The surface this binder covers is a largely helical patch on a Nocardia protein containing a resolvase/invertase-type recombinase catalytic domain. Small and nonpolar side chains fill much of the patch, with charged ones around it. The binder is a 66-residue minibinder that lays its second helix across this surface. All structures and effects on binding here come from a computer model, and none has been measured.

Target: MTAKAIGFVRKDLADDPRQDATTIRELADRVGYTLIEMLTPREEIEPDTATWLLARVHEHHAADVAIADERHIPEPMMDAVTAVCSVVTPIRIIPGHVRYPEG

Starting binder: SVNYSAPLNMIERMIKRIKTPEEKAKVRRRLEGYAFAYRVLYRLGGRDREELERQYRRAKRMLEAL

Folding the sequences together gives this model.
């Protein structure tokens, strides 16, 4: 019934990570989805940020990834994420593919 | 600069520390997530496809052993 979302904040790309997290929570309230986790990666695992996010999307069966603005998921990472779910920002939804139900 | 093996190296360490069935289930779900992620990334193609596929196959082998 209620769509699940993962919040995502790149602390290394954010001017104010705490405000970005607040923005994501307000977005979740406004859209009406359940925010099941807020991921705040540190850059020490640079090549695996996309891998980590995709792994958690799958683990939790999330339909959406919520971000405060598009800087948090730059290209080419955005292509990878939208291959499996939508990305939601305060100003628009970036549509993604529907995940397969097999688990 | 890119270390595609780091996530599964970490999971190997987590596997060594499993004490309870609940911990094992958590590790399995995490490992399944990484297998999925590697599959998505290597199927999108690119210069690192072969390395990503190797990590996908490694993750599948780890799941079978778990």
């Amino acid at each position: 019934m209620t769509a699940k979302a993962i919040g995502f904040v790149r602390k290394d790309l954010a001017d104010d990570p705490r405000q970005d997290a607040t923005t994501i929570r307000e977005l979740a309230d406004r859209v009406g989805y359940t925010l099941i986790e807020m991921l705040t990666p540190r850059e020490e695992i640079e090549p695996d940020t996309a891998t980590w996010l995709l792994a958690r999307v799958h683990e939790h069966h999330a339909a959406d990834v919520a971000i405060a603005d598009e800087r948090h998921i730059p290209e080419p990472m955005m292509d990878a994420v939208t291959a499996v779910c939508s990305v939601v920002t305060p100003i628009r939804i970036i549509p993604g593919h529907v995940r397969y139900p097999e688990g | 600069s890119v270390n595609y093996s780091a996530p599964l190296n970490m999971i190997e360490r987590m596997i060594k520390r499993i004490k309870t069935p609940e911990e094992k289930a958590k590790v399995r779900r995490r490992l399944e997530g990484y297998a999925f992620a590697y599959r998505v990334l290597y199927r999108l193609g690119g210069r690192d496809r072969e390395e990503l596929e190797r990590q996908y196959r490694r993750a599948k082998r780890m799941l079978e052993a778990l």

Each design is compared with the current lead, initially the starting binder.

The first design puts tryptophan in place of Tyr34 and leucine in place of Tyr38, and predicted binding is about the same. Trp34 lies against the target's Thr51, Trp52 and Ala55, as the tyrosine does, and Leu38 keeps the contact with Thr51. Neither tyrosine hydroxyl seems essential.

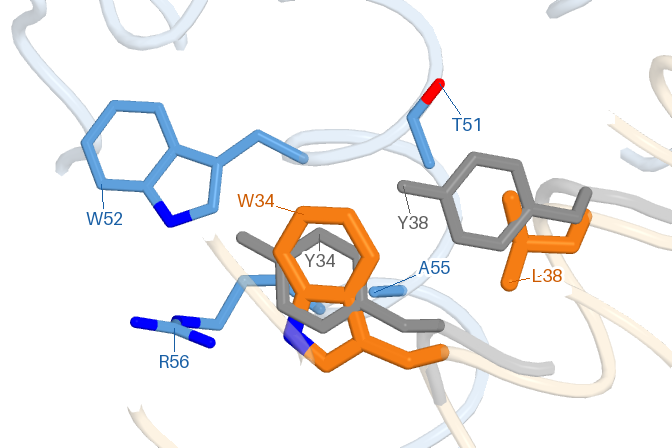
Tryptophan in place of Tyr34 and leucine in place of Tyr38 by the target's Thr51, Trp52 and Ala55, with old side chains gray, new ones orange and target residues blue. Only one of the repeated predictions is pictured each time, with dashes for its possible hydrogen bonds; only those that persist from model to model count as bonds in the text.

With aspartate in place of Asn3, the modelled interaction holds level. This loop asparagine only grazes the target's Pro47, and the aspartate finds no lasting partner, so little is at stake.

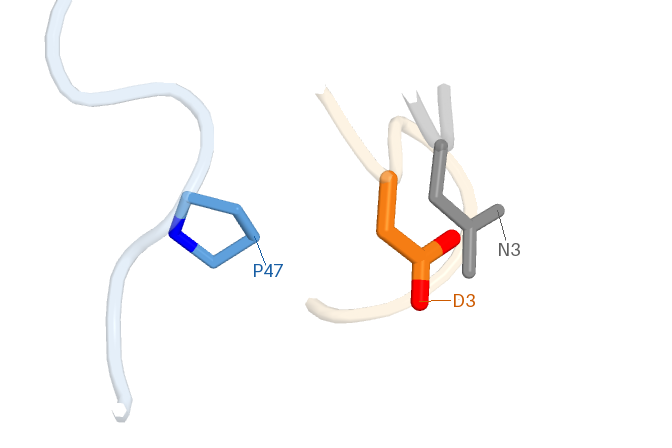
Aspartate in place of Asn3, near the target's Pro47.

Valine in place of Ala37 is predicted to diminish binding. The alanine, on the second helix, nestles against the target's Thr51, Leu54 and Ala55, whereas the valine design cannot be placed reliably on the target. A branched side chain probably needs more room than this spot offers.

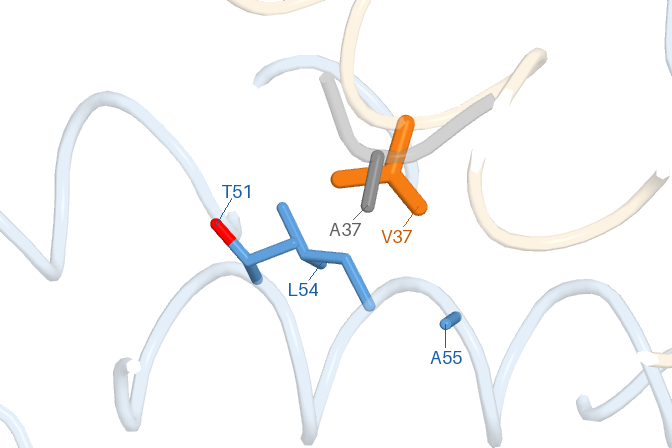
Valine in place of Ala37, with the target's Thr51, Leu54 and Ala55.

Next come methionine in place of Ser1 and tryptophan in place of Gly33, and the modelled interface deteriorates sharply. Ser1 has no regular target contact, while Gly33 skims the target's Ala55 and His58. The model settles on no clear arrangement for the variant. Crowding by the indole is a likely cause, though the swaps are not tested separately.

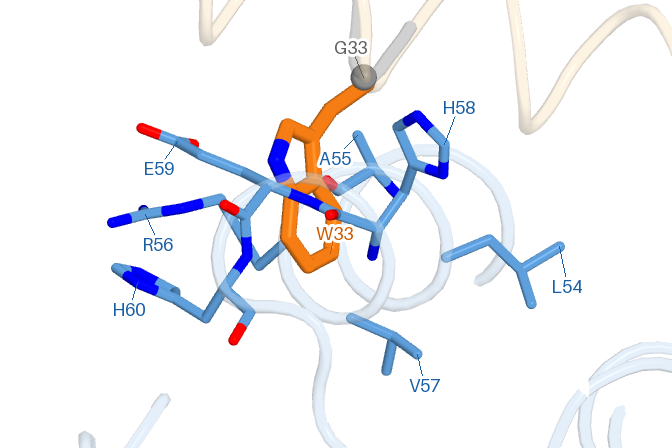
Tryptophan in place of Gly33, overlaid on the earlier pose near the target's Ala55 and His58.

A design with tryptophan in place of Arg30 and histidine in place of Ala37 is much less likely to bind, by the model. Arg30 forms a salt bridge with the target's Glu59, although it also sits near the positive Arg56. The pair removes that bridge and puts a ring into the alanine's snug site. Either could explain why the docking becomes uncertain.

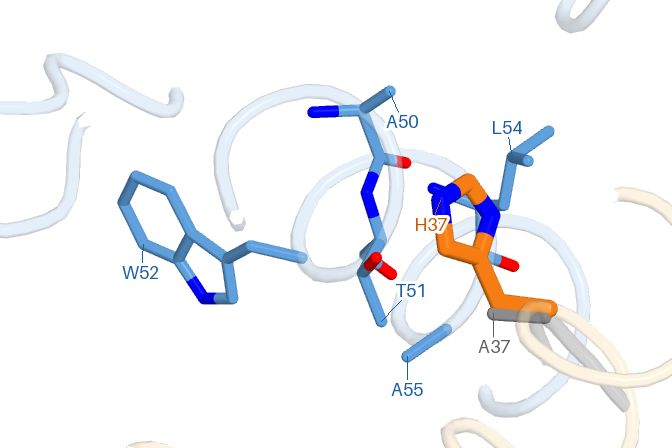
Histidine in place of Ala37, overlaid on the earlier pose by the target's Thr51, Leu54 and Ala55.

Leucine in place of Ala37, on its own, is predicted to bind far worse. The alanine's fit against the target's Thr51, Leu54 and Ala55 gives way to an unreliable placement. Leucine is nonpolar and comfortable in helices, so its bulk is the likely problem.

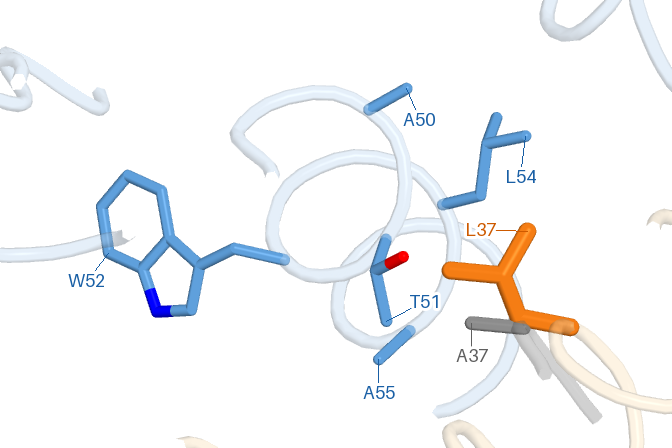
Leucine in place of Ala37, beside the target's Thr51, Leu54 and Ala55.

With phenylalanine in place of Arg29 and methionine in place of Arg39, the modelled interaction gets weaker. The arginines only brush the target's Glu59 and Glu102, respectively, yet the variant has no dependable docking. Losing positive charge near acidic residues may matter, but such faint contacts explain little.

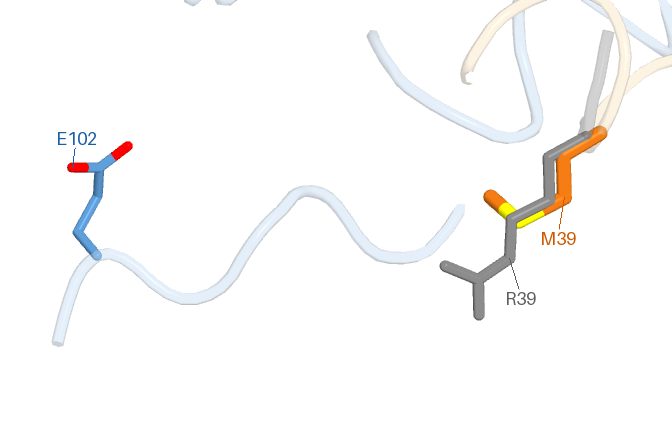
Methionine in place of Arg39, near the target's Glu102.

Leucine in place of Pro7 is predicted to boost binding greatly. The proline, in the first helix, makes no sustained target contact, but leucine reaches the target's Ile45, Asp48, Thr51 and Trp52. The binder's Met10 also meets Ile45, while its Tyr34 loses Thr51. The longer nonpolar side chain appears to bring the first helix into the interface, and this design becomes the current lead.

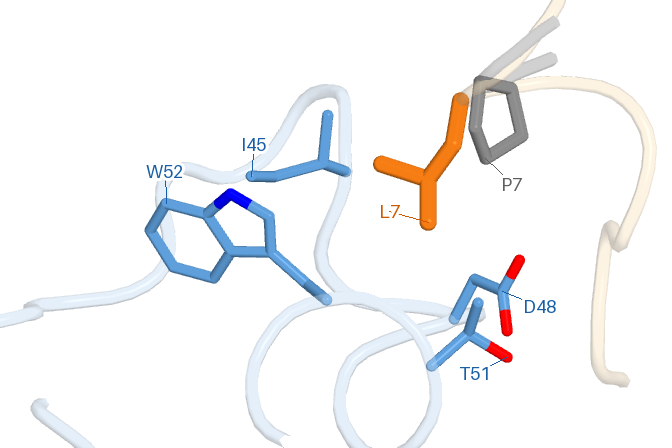
Leucine in place of Pro7, with the target's Ile45, Asp48, Thr51 and Trp52.

Putting leucine in place of Met10 makes little difference to predicted binding. The shorter side chain gives up methionine's contact with the target's Ile45, which suggests that this contact is a minor one. Met10 stays.

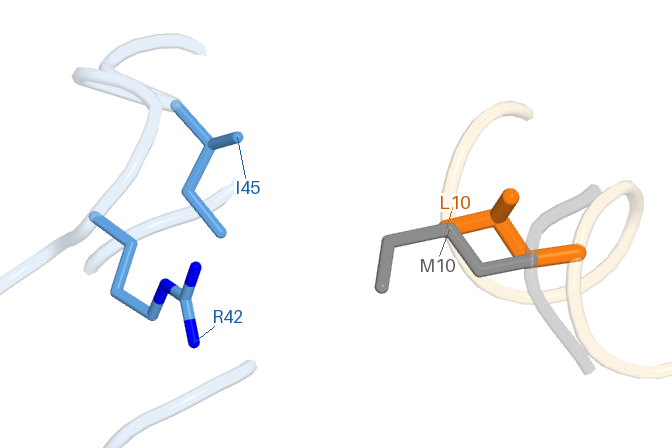
Leucine in place of Met10, near the target's Arg42 and Ile45.

Glutamine in place of Leu7, together with isoleucine in place of Val40, is predicted to bind worse. Gln7 touches the target's Pro47 instead of the patch leucine covers, and the binder's Met10 loses Ile45. Ile40 keeps valine's contacts with the target's Leu54 and Val84 and adds Ala80. The lost nonpolar packing at position 7 looks the likelier cause, though neither swap is isolated.

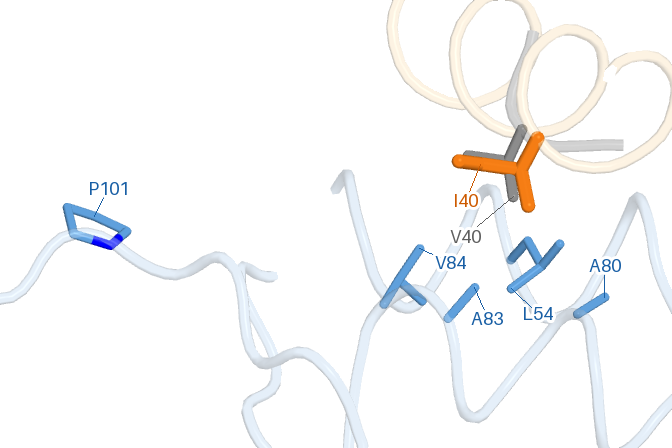
Isoleucine in place of Val40, with the target's Leu54, Ala80 and Val84.

Alanine in place of Arg39 leaves the modelled interface about as good as before. In the current lead, the arginine just skims the target's Pro101 and Gly103, and alanine has no persistent contact. This side chain seems dispensable.

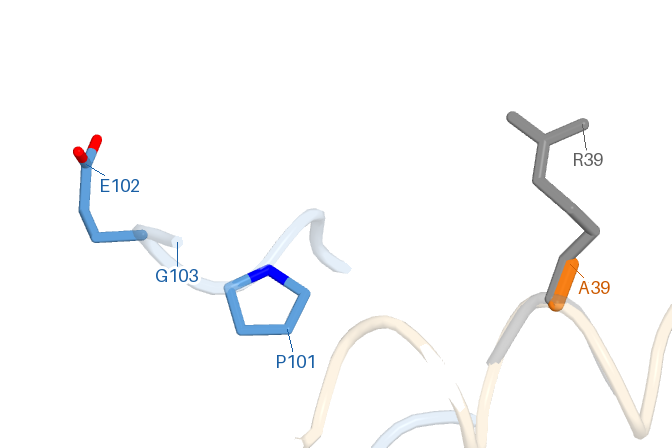
Alanine in place of Arg39, near the target's Pro101, Glu102 and Gly103.

With lysine in place of Arg29 and phenylalanine in place of Leu44, the modelled interface improves. Lysine rests against the target's Glu59 as the arginine does by this stage. Where leucine reaches only the target's Ala80, phenylalanine spreads over Asp79, Ala80 and Ala83, and the binder's Val40 now meets Ala80 too. A broad ring plausibly suits a surface of small alanines, although the gain belongs to the pair. Both swaps enter the current lead.

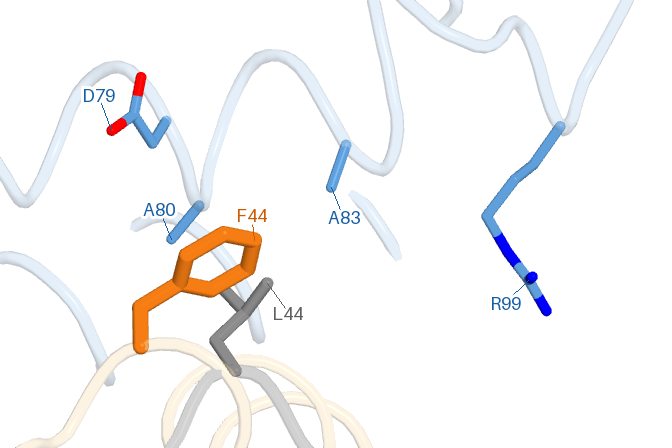
Phenylalanine in place of Leu44, with the target's Asp79, Ala80, Ala83 and Arg99.

The next design has arginine in place of Lys29 and aspartate in place of Arg30, and the modelled interaction gets stronger. The restored Arg29 forms a salt bridge with the target's Glu59. Asp30 pairs with the target's Arg56, which Arg30 would tend to repel, though it now has the negative Glu59 nearby. Each target charge thus has an opposite partner, a reasonable explanation for the joint gain.

Elsewhere, the binder's Asn3 gains a backbone-to-backbone hydrogen bond with the target's Pro47, Met10 reaches Glu44 and Tyr34 regains Thr51, while Ala37 loses Ala55. This design becomes the current lead.

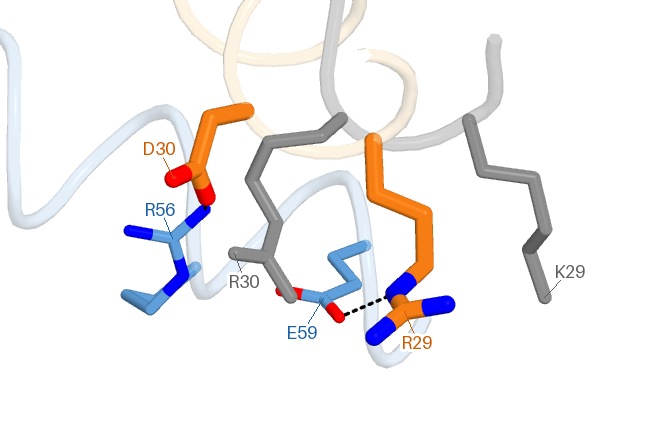
Arginine in place of Lys29 and aspartate in place of Arg30, with the target's Arg56 and Glu59.

Phenylalanine in place of Leu7 with asparagine in place of Asp30 is predicted to diminish binding steeply. The ring keeps leucine's contacts with the target's Asp48, Thr51 and Trp52 and adds Pro47, but the binder's Asn3 loses its hydrogen bond and Met10 loses Glu44 and Ile45. Neutral Asn30 gives up the salt bridge to the target's Arg56 and hardly reaches Glu59. A displaced first helix, the missing charge or both could be responsible.

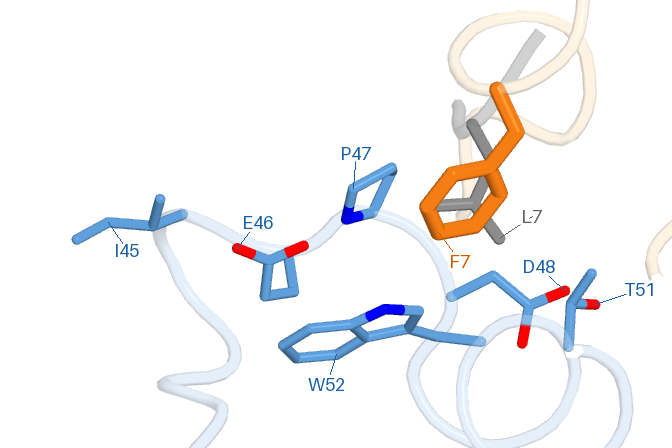
Phenylalanine in place of Leu7, near the target's Pro47, Asp48, Thr51 and Trp52.

Predicted binding is essentially unchanged with glutamine in place of Arg39. The arginine has no consistent target contact in the current lead, and glutamine merely grazes the target's Pro101. Position 39 again looks peripheral, and the arginine stays.

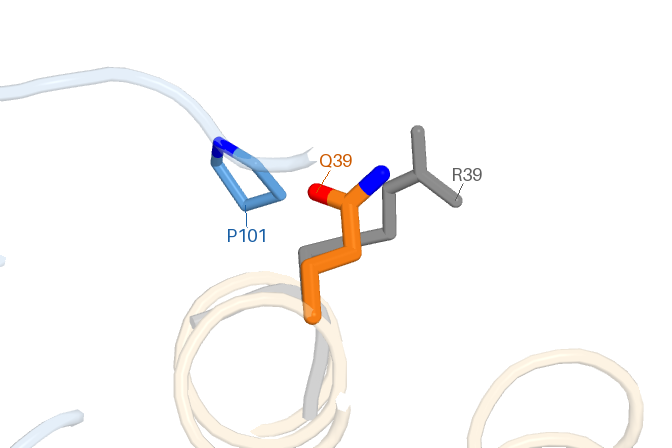
Glutamine in place of Arg39, near the target's Pro101.

Given phenylalanine in place of Tyr34 and serine in place of Ala37, the binder is predicted to bind much worse. Tyr34 covers the target's Thr51, Trp52 and Ala55, and Ala37 meets Thr51 and Leu54, but the variant yields no trustworthy complex. Serine may bury a hydroxyl without a partner. The earlier tolerance of tryptophan at position 34 points suspicion toward the serine without clearing phenylalanine.

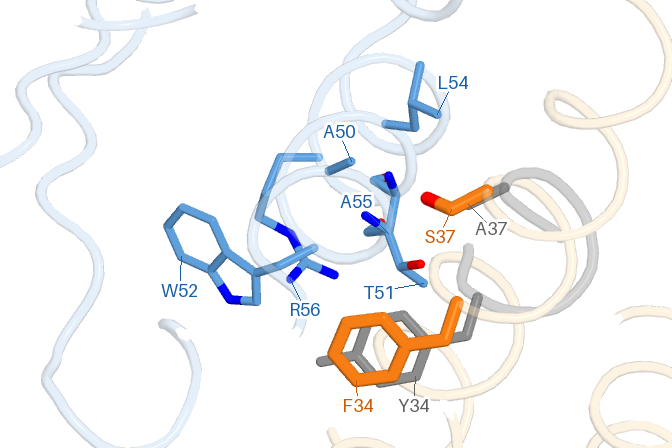
Phenylalanine in place of Tyr34 and serine in place of Ala37, overlaid on the earlier pose by the target's Thr51, Trp52, Leu54 and Ala55.

With aspartate in place of Ala37 and tyrosine in place of Phe44, the modelled interface deteriorates badly. In the current lead, Ala37 sits against the target's Thr51 and Leu54, and Phe44 against Asp79, Ala80, Ala83 and Arg99. The variant's placement is unresolved. Burying a charge beside Leu54 should be costly, and the tyrosine's own effect cannot be separated from it.

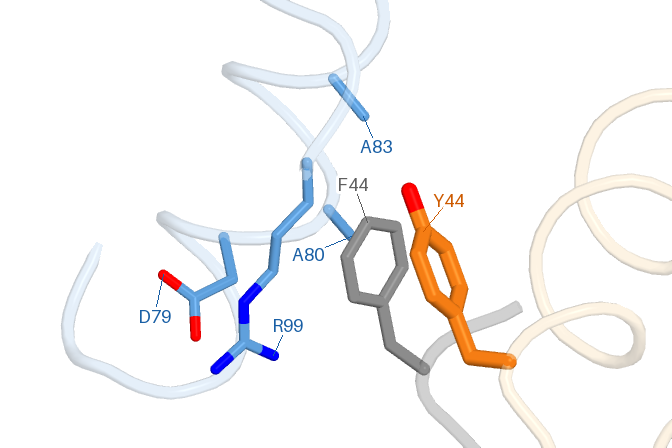
Tyrosine in place of Phe44, overlaid on the earlier pose by the target's Asp79, Ala80, Ala83 and Arg99.

The best design overall carries leucine in place of Pro7, aspartate in place of Arg30 and phenylalanine in place of Leu44, with position 29 back at arginine. It is predicted to bind far better than the starting binder, and the model is confident in its interface.

Final binder: SVNYSALLNMIERMIKRIKTPEEKAKVRRDLEGYAFAYRVLYRFGGRDREELERQYRRAKRMLEAL

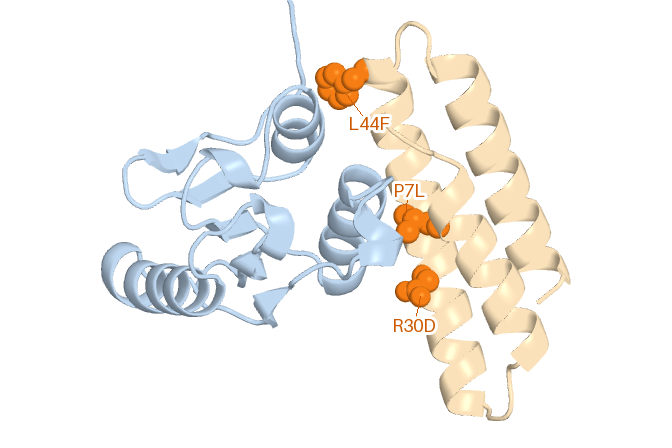
The final complex, with the target pale blue, the binder pale orange and side chains that differ from the start as orange spheres.

For this target, the predictions favor a close nonpolar fit around its Thr51, Trp52 and Leu54. On the binder, that means leucine at position 7, the clearest single gain, and alanine at 37, where every design with a bulkier or more polar residue fares worse. An aromatic at 34 and the binder's Tyr38 and Leu41 surround this center. Phe36, Val40 and Phe44 extend the cover toward the target's His58, Ala80, Ala83 and Val84. At the charged edge, the favored pairing is Arg29 with the target's Glu59 and Asp30 with its Arg56.

The predictions argue most strongly against changing Ala37. On evidence from paired swaps only, they also discourage bulk at Gly33, glutamine or phenylalanine at 7, and removing the charges at 29 and 30. Positions 3, 10 and especially 39 tolerate the single swaps tried there but show no predicted gain from them.